Scientist: The target is a ricin B lectin domain-containing protein from Streptomycetaceae: MKTAMRLTGTALASLALLAGTAGTGQAAGDNMTIRNANSGRCLSVPAASTGFAYLNQFHCGIYVDQVWKRVYAGDSGGKAWYKIVNVNSGLCLSVDAASQDDWALITQYPCGAPLYPDQYWRFEDYDARTGGDHIRNRNSNKCLAIADGSTAEAASAIQYSCGSWNDHYWKAVPQ

The starting nanobody, numbered sequentially like the target, is: DVQLVESGGGLVQPGGSLRLSCAASESIFSGNSMAWYRQGPGEQRELVAVILTDGDTFYADSVKGRFTISRDNAKNMVYLLMSNLRPEDTAVYYCNRDRGGPWGQGTQVTVSS

A model of the two together, with the target as the first chain:
């Protein structure tokens, strides 16, 4: 069972810095939940772990482990790619053992700059029907998905060959 | 079965060049990103370079611009061309798939005057 924690804004000290932070473009205001178009659930880290963990979907709420940010990682194959960093743990969305396989489990794992292409992701292939995007892995060229297309709480996040199934589409919802 | 055979190491003076080779079994190589790692004396093994199946490459900052990883998919071979070698490049060099399993024996590179 996940421990719910309120996100406490650190912006209280930022009044004097409003002009100073406007041009940086770093991290500020980039927080998001990542919501599965099939289930409506959020990509989550069980028990709000700050260590290595296998990821799942869980009902969206005020849970610190459901908050992610995109961090530009570099260009590859002529496109920009991003790390997807868990705000609670500081760890990166990754594929277990850098697997190329369908059904490989999705994890959070220490971010490896610049050498972990399984931590490079892009939102692409917007689908107007679901309102979501594929989230593609640079290493495997596969999509973030949910095992068996399940709508259940705690269903495992996996990678799978990209298709038009609803669980392959995700919405980045600003927080 | 899992087999990785690294070769091409040796003793070289600073500023010199070496080309490492890796013969990998099809089960390790086919369809996988491949990588070179190194382990210096008393150090942890570190990732040096990665090459994806489509030929795109990634390098550690310490070797960028000096090392080139390449692959020959027809021969299940991976290479590391090392140029402008420095004493700090001294290590045993290993190849594997990205975050792979069993390791080969490695090949020793020693950069010394």
């Amino acid at each position: 069972m996940k421990t719910a924690m309120r996100l406490t804004g650190t912006a209280l000290a930022s009044l004097a810095l409003l002009a100073g932070t406007a041009g940086t473009g770093q991290a500020a205001g980039d927080n998001m939940t990542i919501r599965n178009a099939n289930s409506g659930r959020c990509l989550s880290v069980p028990a709000a772990s700050t260590g290595f963990a296998y990821l799942n979907q869980f009902h969206c709420g005020i849970y610190v482990d459901q908050v992610w940010k995109r961090v530009y990682a570099g260009d590859s194959g002529g496109k920009a790619w991003y790390k997807i960093v868990n705000v609670n743990s500081g760890l990166c969305l990754s594929v277990d053992a850098a697997s190329q396989d369908d059904w490989a489990l999705i994890t959070q794992y220490p971010c490896g700059a610049p050498l972990y292409p399984d931590q490079y992701w892009r939102f692409e292939d917007y689908d107007a029907r679901t309102g979501g995007d594929h989230i593609r892995n640079r290493n495997s060229n596969k999509c973030l998905a949910i095992a068996d297309g399940s709508t259940a709480e705690a269903a495992s996040a996996i990678q799978y060959s990209c298709g038009s199934w609803n669980d392959h589409y995700w919405k980045a919802v600003p927080q | 079965d899992v087999q990785l055979v690294e070769s091409g190491g040796g003793l070289v003076q600073p500023g010199g060049s070496l080309r490492l080779s890796c013969a990998a079994s099809e089960s390790i190589f086919s369809g996988n990103s491949m990588a070179w790692y190194r382990q210096g004396p008393g150090e942890q093994r570190e990732l040096v370079a990665v090459i994806l199946t489509d030929g795109d490459t990634f390098y550690a900052d310490s070797v960028k611009g000096r090392f080139t990883i390449s692959r020959d998919n027809a021969k299940n071979m991976v290479y590391l061309l090392m140029s402008n070698l420095r004493p700090e490049d001294t290590a045993v060099y290993y190849c594997n798939r990205d975050r792979g399993g069993p390791w080969g024996q490695g090949t020793q590179v020693t950069v010394s005057s």

Colleague: Every structure and change in binding here is a computed prediction, not a measurement.

Scientist: Does D54V+R99K, in the binder's CDR2 and CDR3, help or hurt?

Colleague: It's predicted to hurt. Neither the start nor this candidate settles into a reliable pose, so contacts can't say why. The start remains the incumbent.

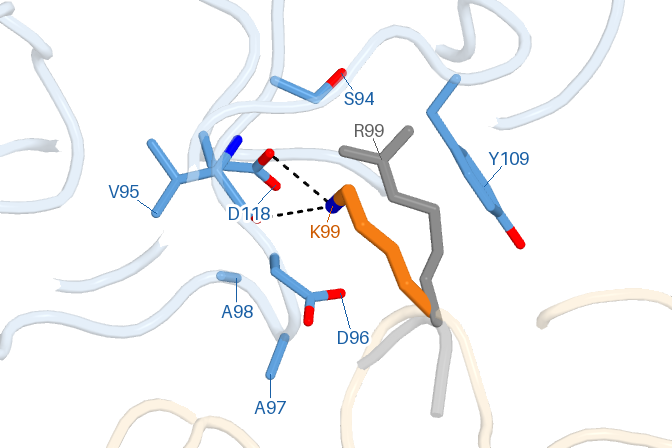
R99K near target Ala97, Ala98 and Asp118, with the old binder laid onto the new pose, the old side chain gray, the new orange and target residues blue. Each close-up shows one of several predicted models, with close polar atoms joined by dashes; the text follows the consensus of the predictions, so the two can differ.

Scientist: Is binding better after S33T, in CDR1, or not?

Colleague: Better, as modelled. A credible pose appears, with binder Thr33 hydrogen-bonding to target Asn139. Threonine keeps the hydroxyl and adds a methyl, which may help orient it here. The edit carries forward.

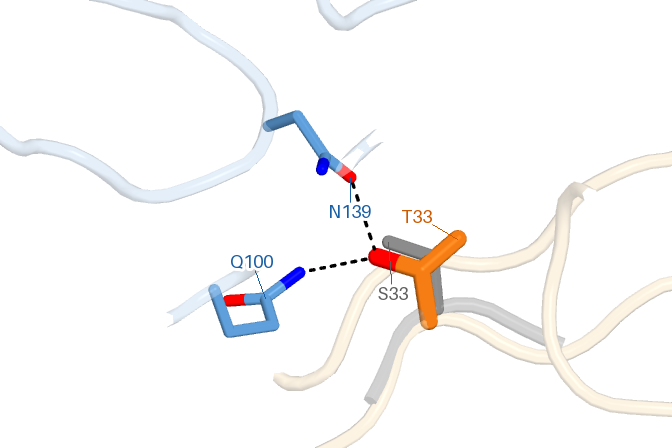
S33T with target Gln100 and Asn139.

Scientist: Would V50P+T53S, both in CDR2, hurt the binder's grip?

Colleague: No, it should improve it, and both edits stay. Binder Pro50 keeps valine's contact with target Pro117 but loses Leu115, while position 53 makes no lasting contact either way. CDR1 gains packing against target Gln100 and hydrogen bonds to Gln100 and the Asn139 backbone. Binder Asp98 escapes a like-charge encounter with target Asp118, though binder Arg99 loses its salt bridge there. Neither edit can be credited alone.

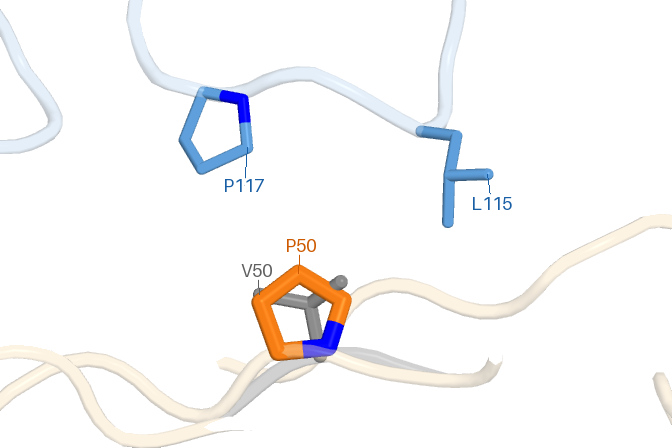
V50P with target Leu115 and Pro117.

Scientist: Does N32P+T33A help or hurt?

Colleague: It hurts badly in the prediction. Binder Ala33 keeps its backbone bond to target Gln100 but, lacking a hydroxyl, loses the bonds to Asn139. Binder Pro32 only grazes Gln100. The lost bonds are a plausible cause, though proline could also strain the loop.

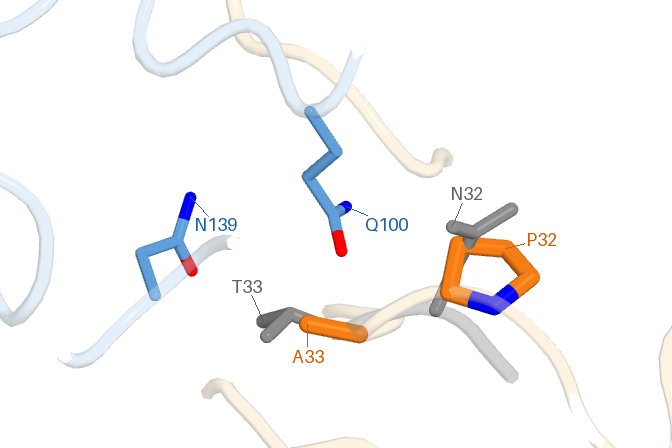
T33A and N32P with target Gln100 and Asn139.

Scientist: Is binding better after N32T+F58K?

Colleague: No, it's predicted to be far worse, with no dependable pose. In the incumbent, binder Asn32 rests against target Gln100, and CDR2's Phe58 against target Pro117 and Tyr120. A charged lysine probably suits that nonpolar patch poorly, but the edits aren't separated.

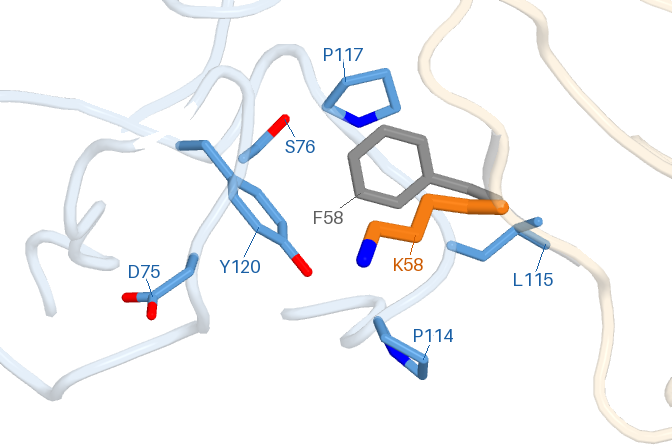
F58K near target Leu115, Pro117 and Tyr120, with the variant laid onto the earlier pose.

Scientist: Would N32G+P50A weaken the grip?

Colleague: No, predicted binding holds about steady, and the incumbent stays. The smaller side chains all but lose target Gln100 and Pro117, while binder Asp56 and Asp61 pick up contacts with target Ser76 and Pro114. Either those compensate or the lost packing matters little.

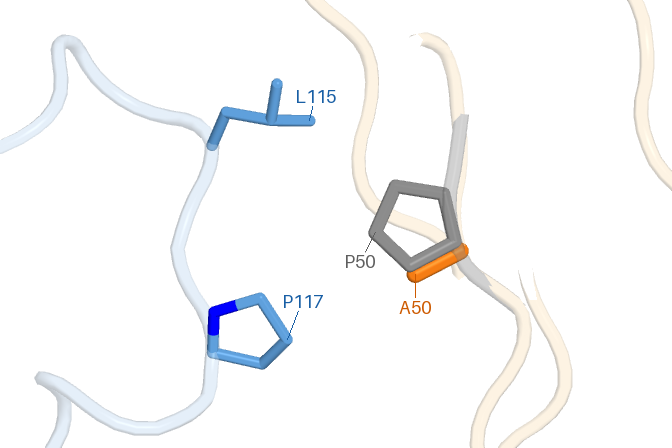
P50A with target Leu115 and Pro117.

Scientist: What about G100N, in CDR3: help or hurt?

Colleague: It's expected to help, and it's kept. Binder Gly100 brushes target Ala97, and asparagine only adds a light touch on target Ser99. Binder Asp98 now packs against that serine too, though it nears the like charge of target Asp101. Replacing a flexible glycine may steady the loop.

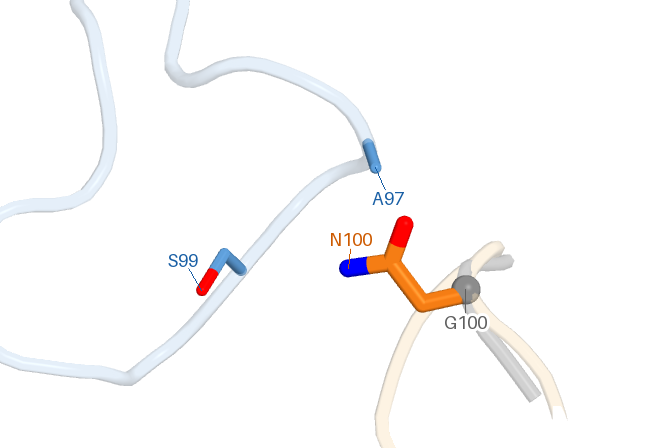
G100N with target Ala97 and Ser99.

Scientist: Does L52F, in CDR2, leave binding better or not?

Colleague: It's worse, by the prediction. Binder Leu52 lies against target Pro117 and Arg138, and phenylalanine reaches Asn139 as well. But binder Thr33 loses a hydrogen bond to Asn139, framework Leu47 loses target Tyr116, and binder Phe58 loses Pro117. The larger ring seems to crowd its neighbours.

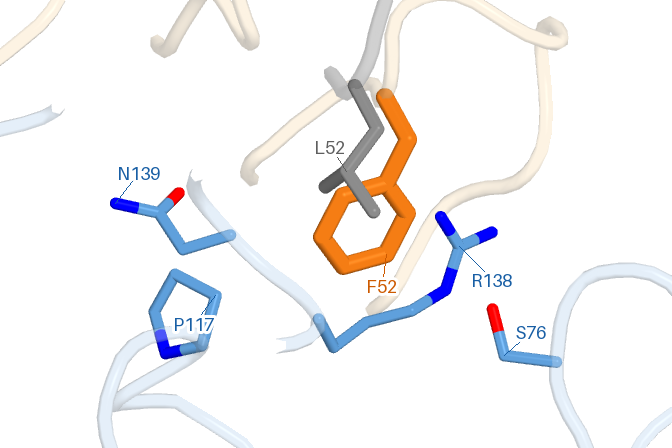
L52F with target Pro117, Arg138 and Asn139.

Scientist: Would N32H+D54T hurt the grip?

Colleague: Yes, predicted binding falls sharply and the pose becomes uncertain. The edits replace binder Asn32, against target Gln100, and binder Asp54, which forms a salt bridge with target Arg138. Neutral threonine can't supply that charge, though histidine may share the blame.

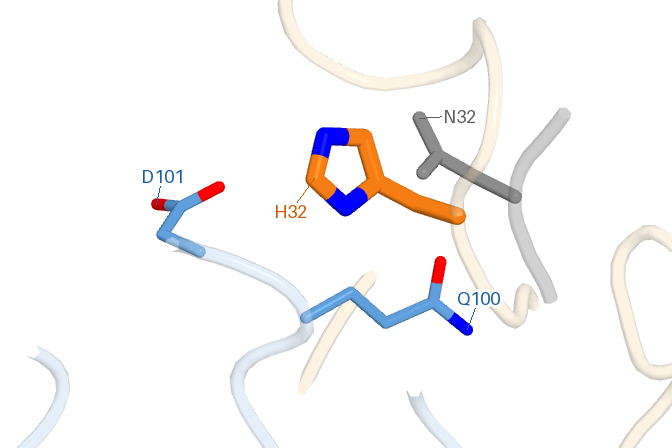
N32H with target Gln100 and Asp101.

Scientist: Does D54Y+Y59R help or hurt?

Colleague: It's predicted to hurt a great deal, again leaving no trustworthy pose. Binder Tyr59 only skims target Leu115 in the incumbent, so I suspect losing the acid opposite target Arg138 matters more. This pair can't establish that.

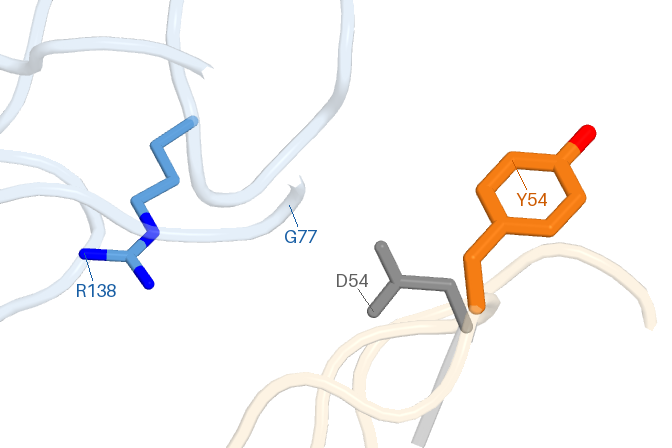
D54Y with target Gly77 and Arg138.

Scientist: Is binding better with D56S, also in CDR2?

Colleague: No, it's modelled as worse. Binder Asp56 hydrogen-bonds to target Ser76 and the Gly77 backbone, and forms another salt bridge with Arg138. Serine manages only a hydrogen bond to Arg138. This single edit suggests the site wants a carboxylate, which provides both charge and hydrogen-bond acceptors.

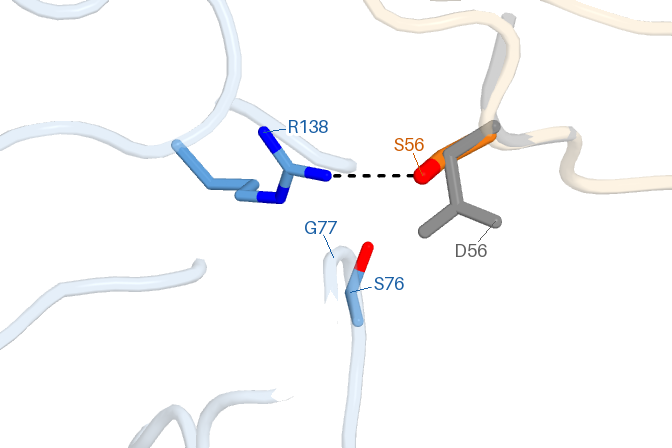
D56S with target Ser76, Gly77 and Arg138.

Scientist: Would F58L loosen the binder's hold?

Colleague: Yes, it's expected to. Binder Phe58 spans target Leu115, Pro117 and Tyr120, whereas leucine misses Tyr120. Contacts with Leu115 also shuffle, as binder Pro50 gains it and framework Ala60 loses it. Being hydrophobic apparently isn't enough, and the ring's reach seems to count.

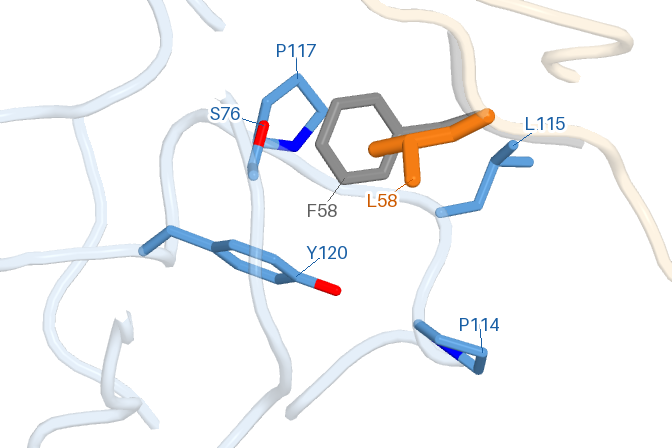
F58L with target Leu115, Pro117 and Tyr120.

Scientist: Does R97K, in CDR3, help or hurt?

Colleague: The prediction says it hurts. Binder Lys97 keeps both arginine's backbone hydrogen bond to target Gln100 and its salt bridge with target Asp101, so the contacts don't explain the drop. Arginine's broad, flat charged group may simply fit the aspartate better.

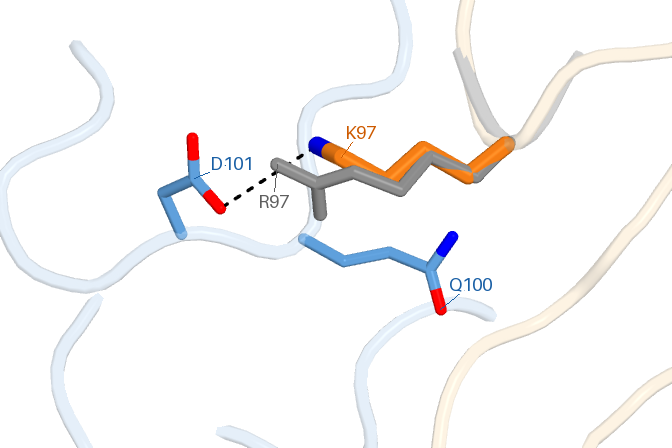
R97K with target Gln100 and Asp101.

Scientist: Is binding better after T33S+R99W, or not?

Colleague: Better, in the model, and this becomes the incumbent. Binder Ser33 keeps threonine's bonds and adds another to target Gln100. Binder Trp99, like arginine, packs against target Ala97 and bonds to it backbone to backbone, while binder Pro50 gains target Leu115. Threonine beats serine in the starting design, so either the context has changed or tryptophan supplies the gain.

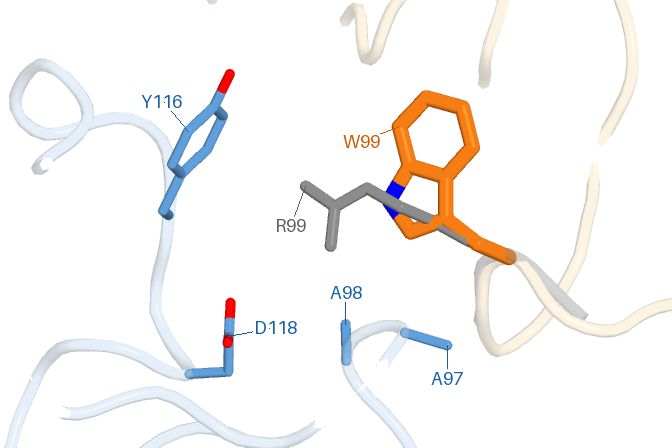
R99W with target Ala97, Ala98, Tyr116 and Asp118.

Scientist: Would F58S+Y59I hurt the grip?

Colleague: Yes, severely, as predicted, and the pose moves. Binder Ser58 bonds to the backbone of target Pro114 and still touches Leu115, but gives up Pro117 and Tyr120. Binder position 59 stays at the fringe of Leu115. As with F58L, the missing ring is a likely cause.

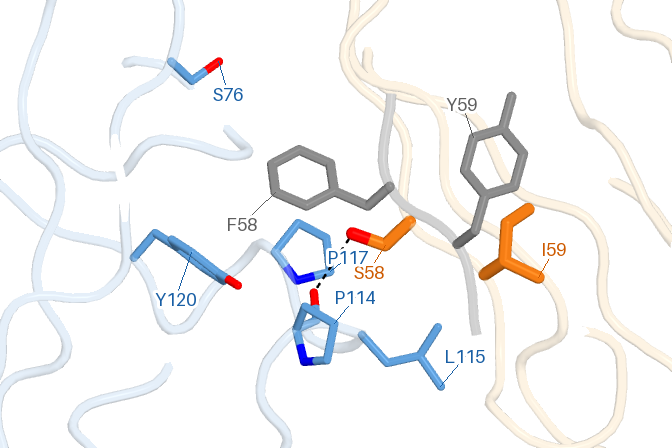
F58S and Y59I with target Pro114, Leu115, Pro117 and Tyr120.

Scientist: Does D54E+W99F help or hurt?

Colleague: It hurts predicted binding greatly, and the binder shifts. Its Phe99 preserves tryptophan's contacts with target Ala97, but its Glu54 loses the salt bridge to target Arg138 despite keeping the charge. Side-chain length may matter there, although the smaller ring could contribute.

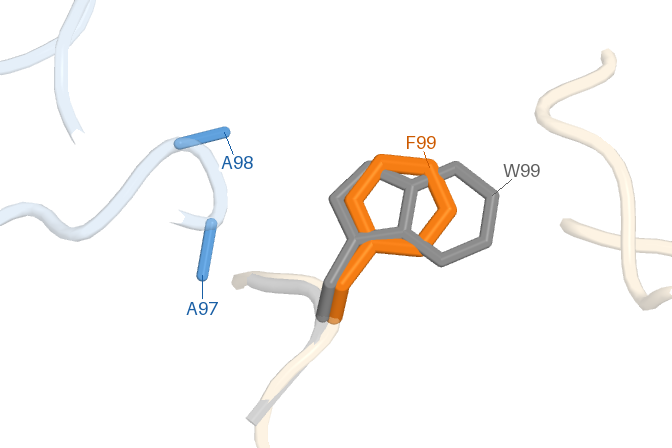
W99F with target Ala97 and Ala98.

Scientist: Is binding better after N100G?

Colleague: No, it's computed to be far worse, with no convincing pose. Binder Asn100 only brushes target Ala97 and Ser99, too little to explain that. Together with the earlier gain from G100N, this suggests a role in shaping CDR3.

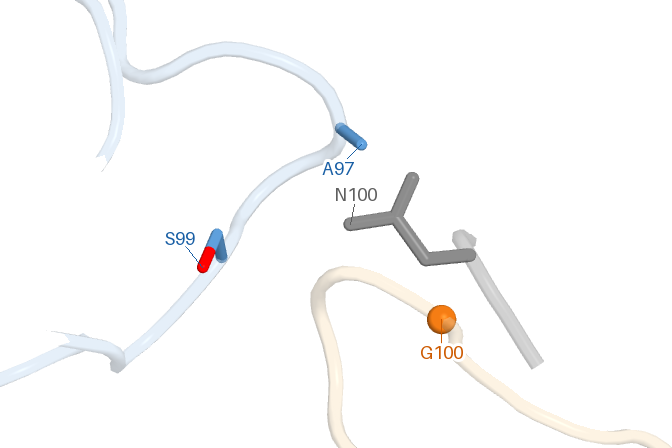
N100G near target Ala97 and Ser99, with the variant laid onto the earlier pose.

Scientist: Which design comes out best overall?

Colleague: The incumbent carrying V50P+T53S+R99W+G100N, with position 33 back at serine. Its predicted binding is far better than the start's, though confidence in the interface is only moderate. Its sequence is: DVQLVESGGGLVQPGGSLRLSCAASESIFSGNSMAWYRQGPGEQRELVAPILSDGDTFYADSVKGRFTISRDNAKNMVYLLMSNLRPEDTAVYYCNRDWNGPWGQGTQVTVSS

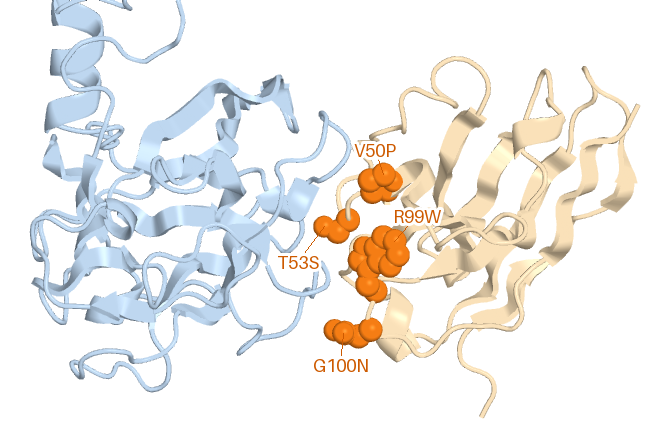
The final complex, with the target pale blue, the binder pale orange and side chains that differ from the start as orange spheres.

Scientist: So what does this target want from a binder?

Colleague: The predictions favor nonpolar cover over the target's Leu115, Tyr116, Pro117 and Tyr120, from an aromatic at binder position 58 and leucine at 52, supported by Leu47, Pro50 and Ala60. They favor aspartates at binder 54 and 56 facing target Arg138, with the cleaner evidence at 56. They also favor a small hydroxyl side chain at binder 33 for target Gln100 and Asn139, and arginine at binder 97 for target Asp101. Beside target Ala97, the best design has tryptophan at binder 99, never tested alone, and asparagine at 100.

They argue against extra bulk at binder 52, losing the ring at 58, replacing either aspartate, and glycine at 100. Even conservative swaps, such as lysine for arginine at 97, can cost predicted binding.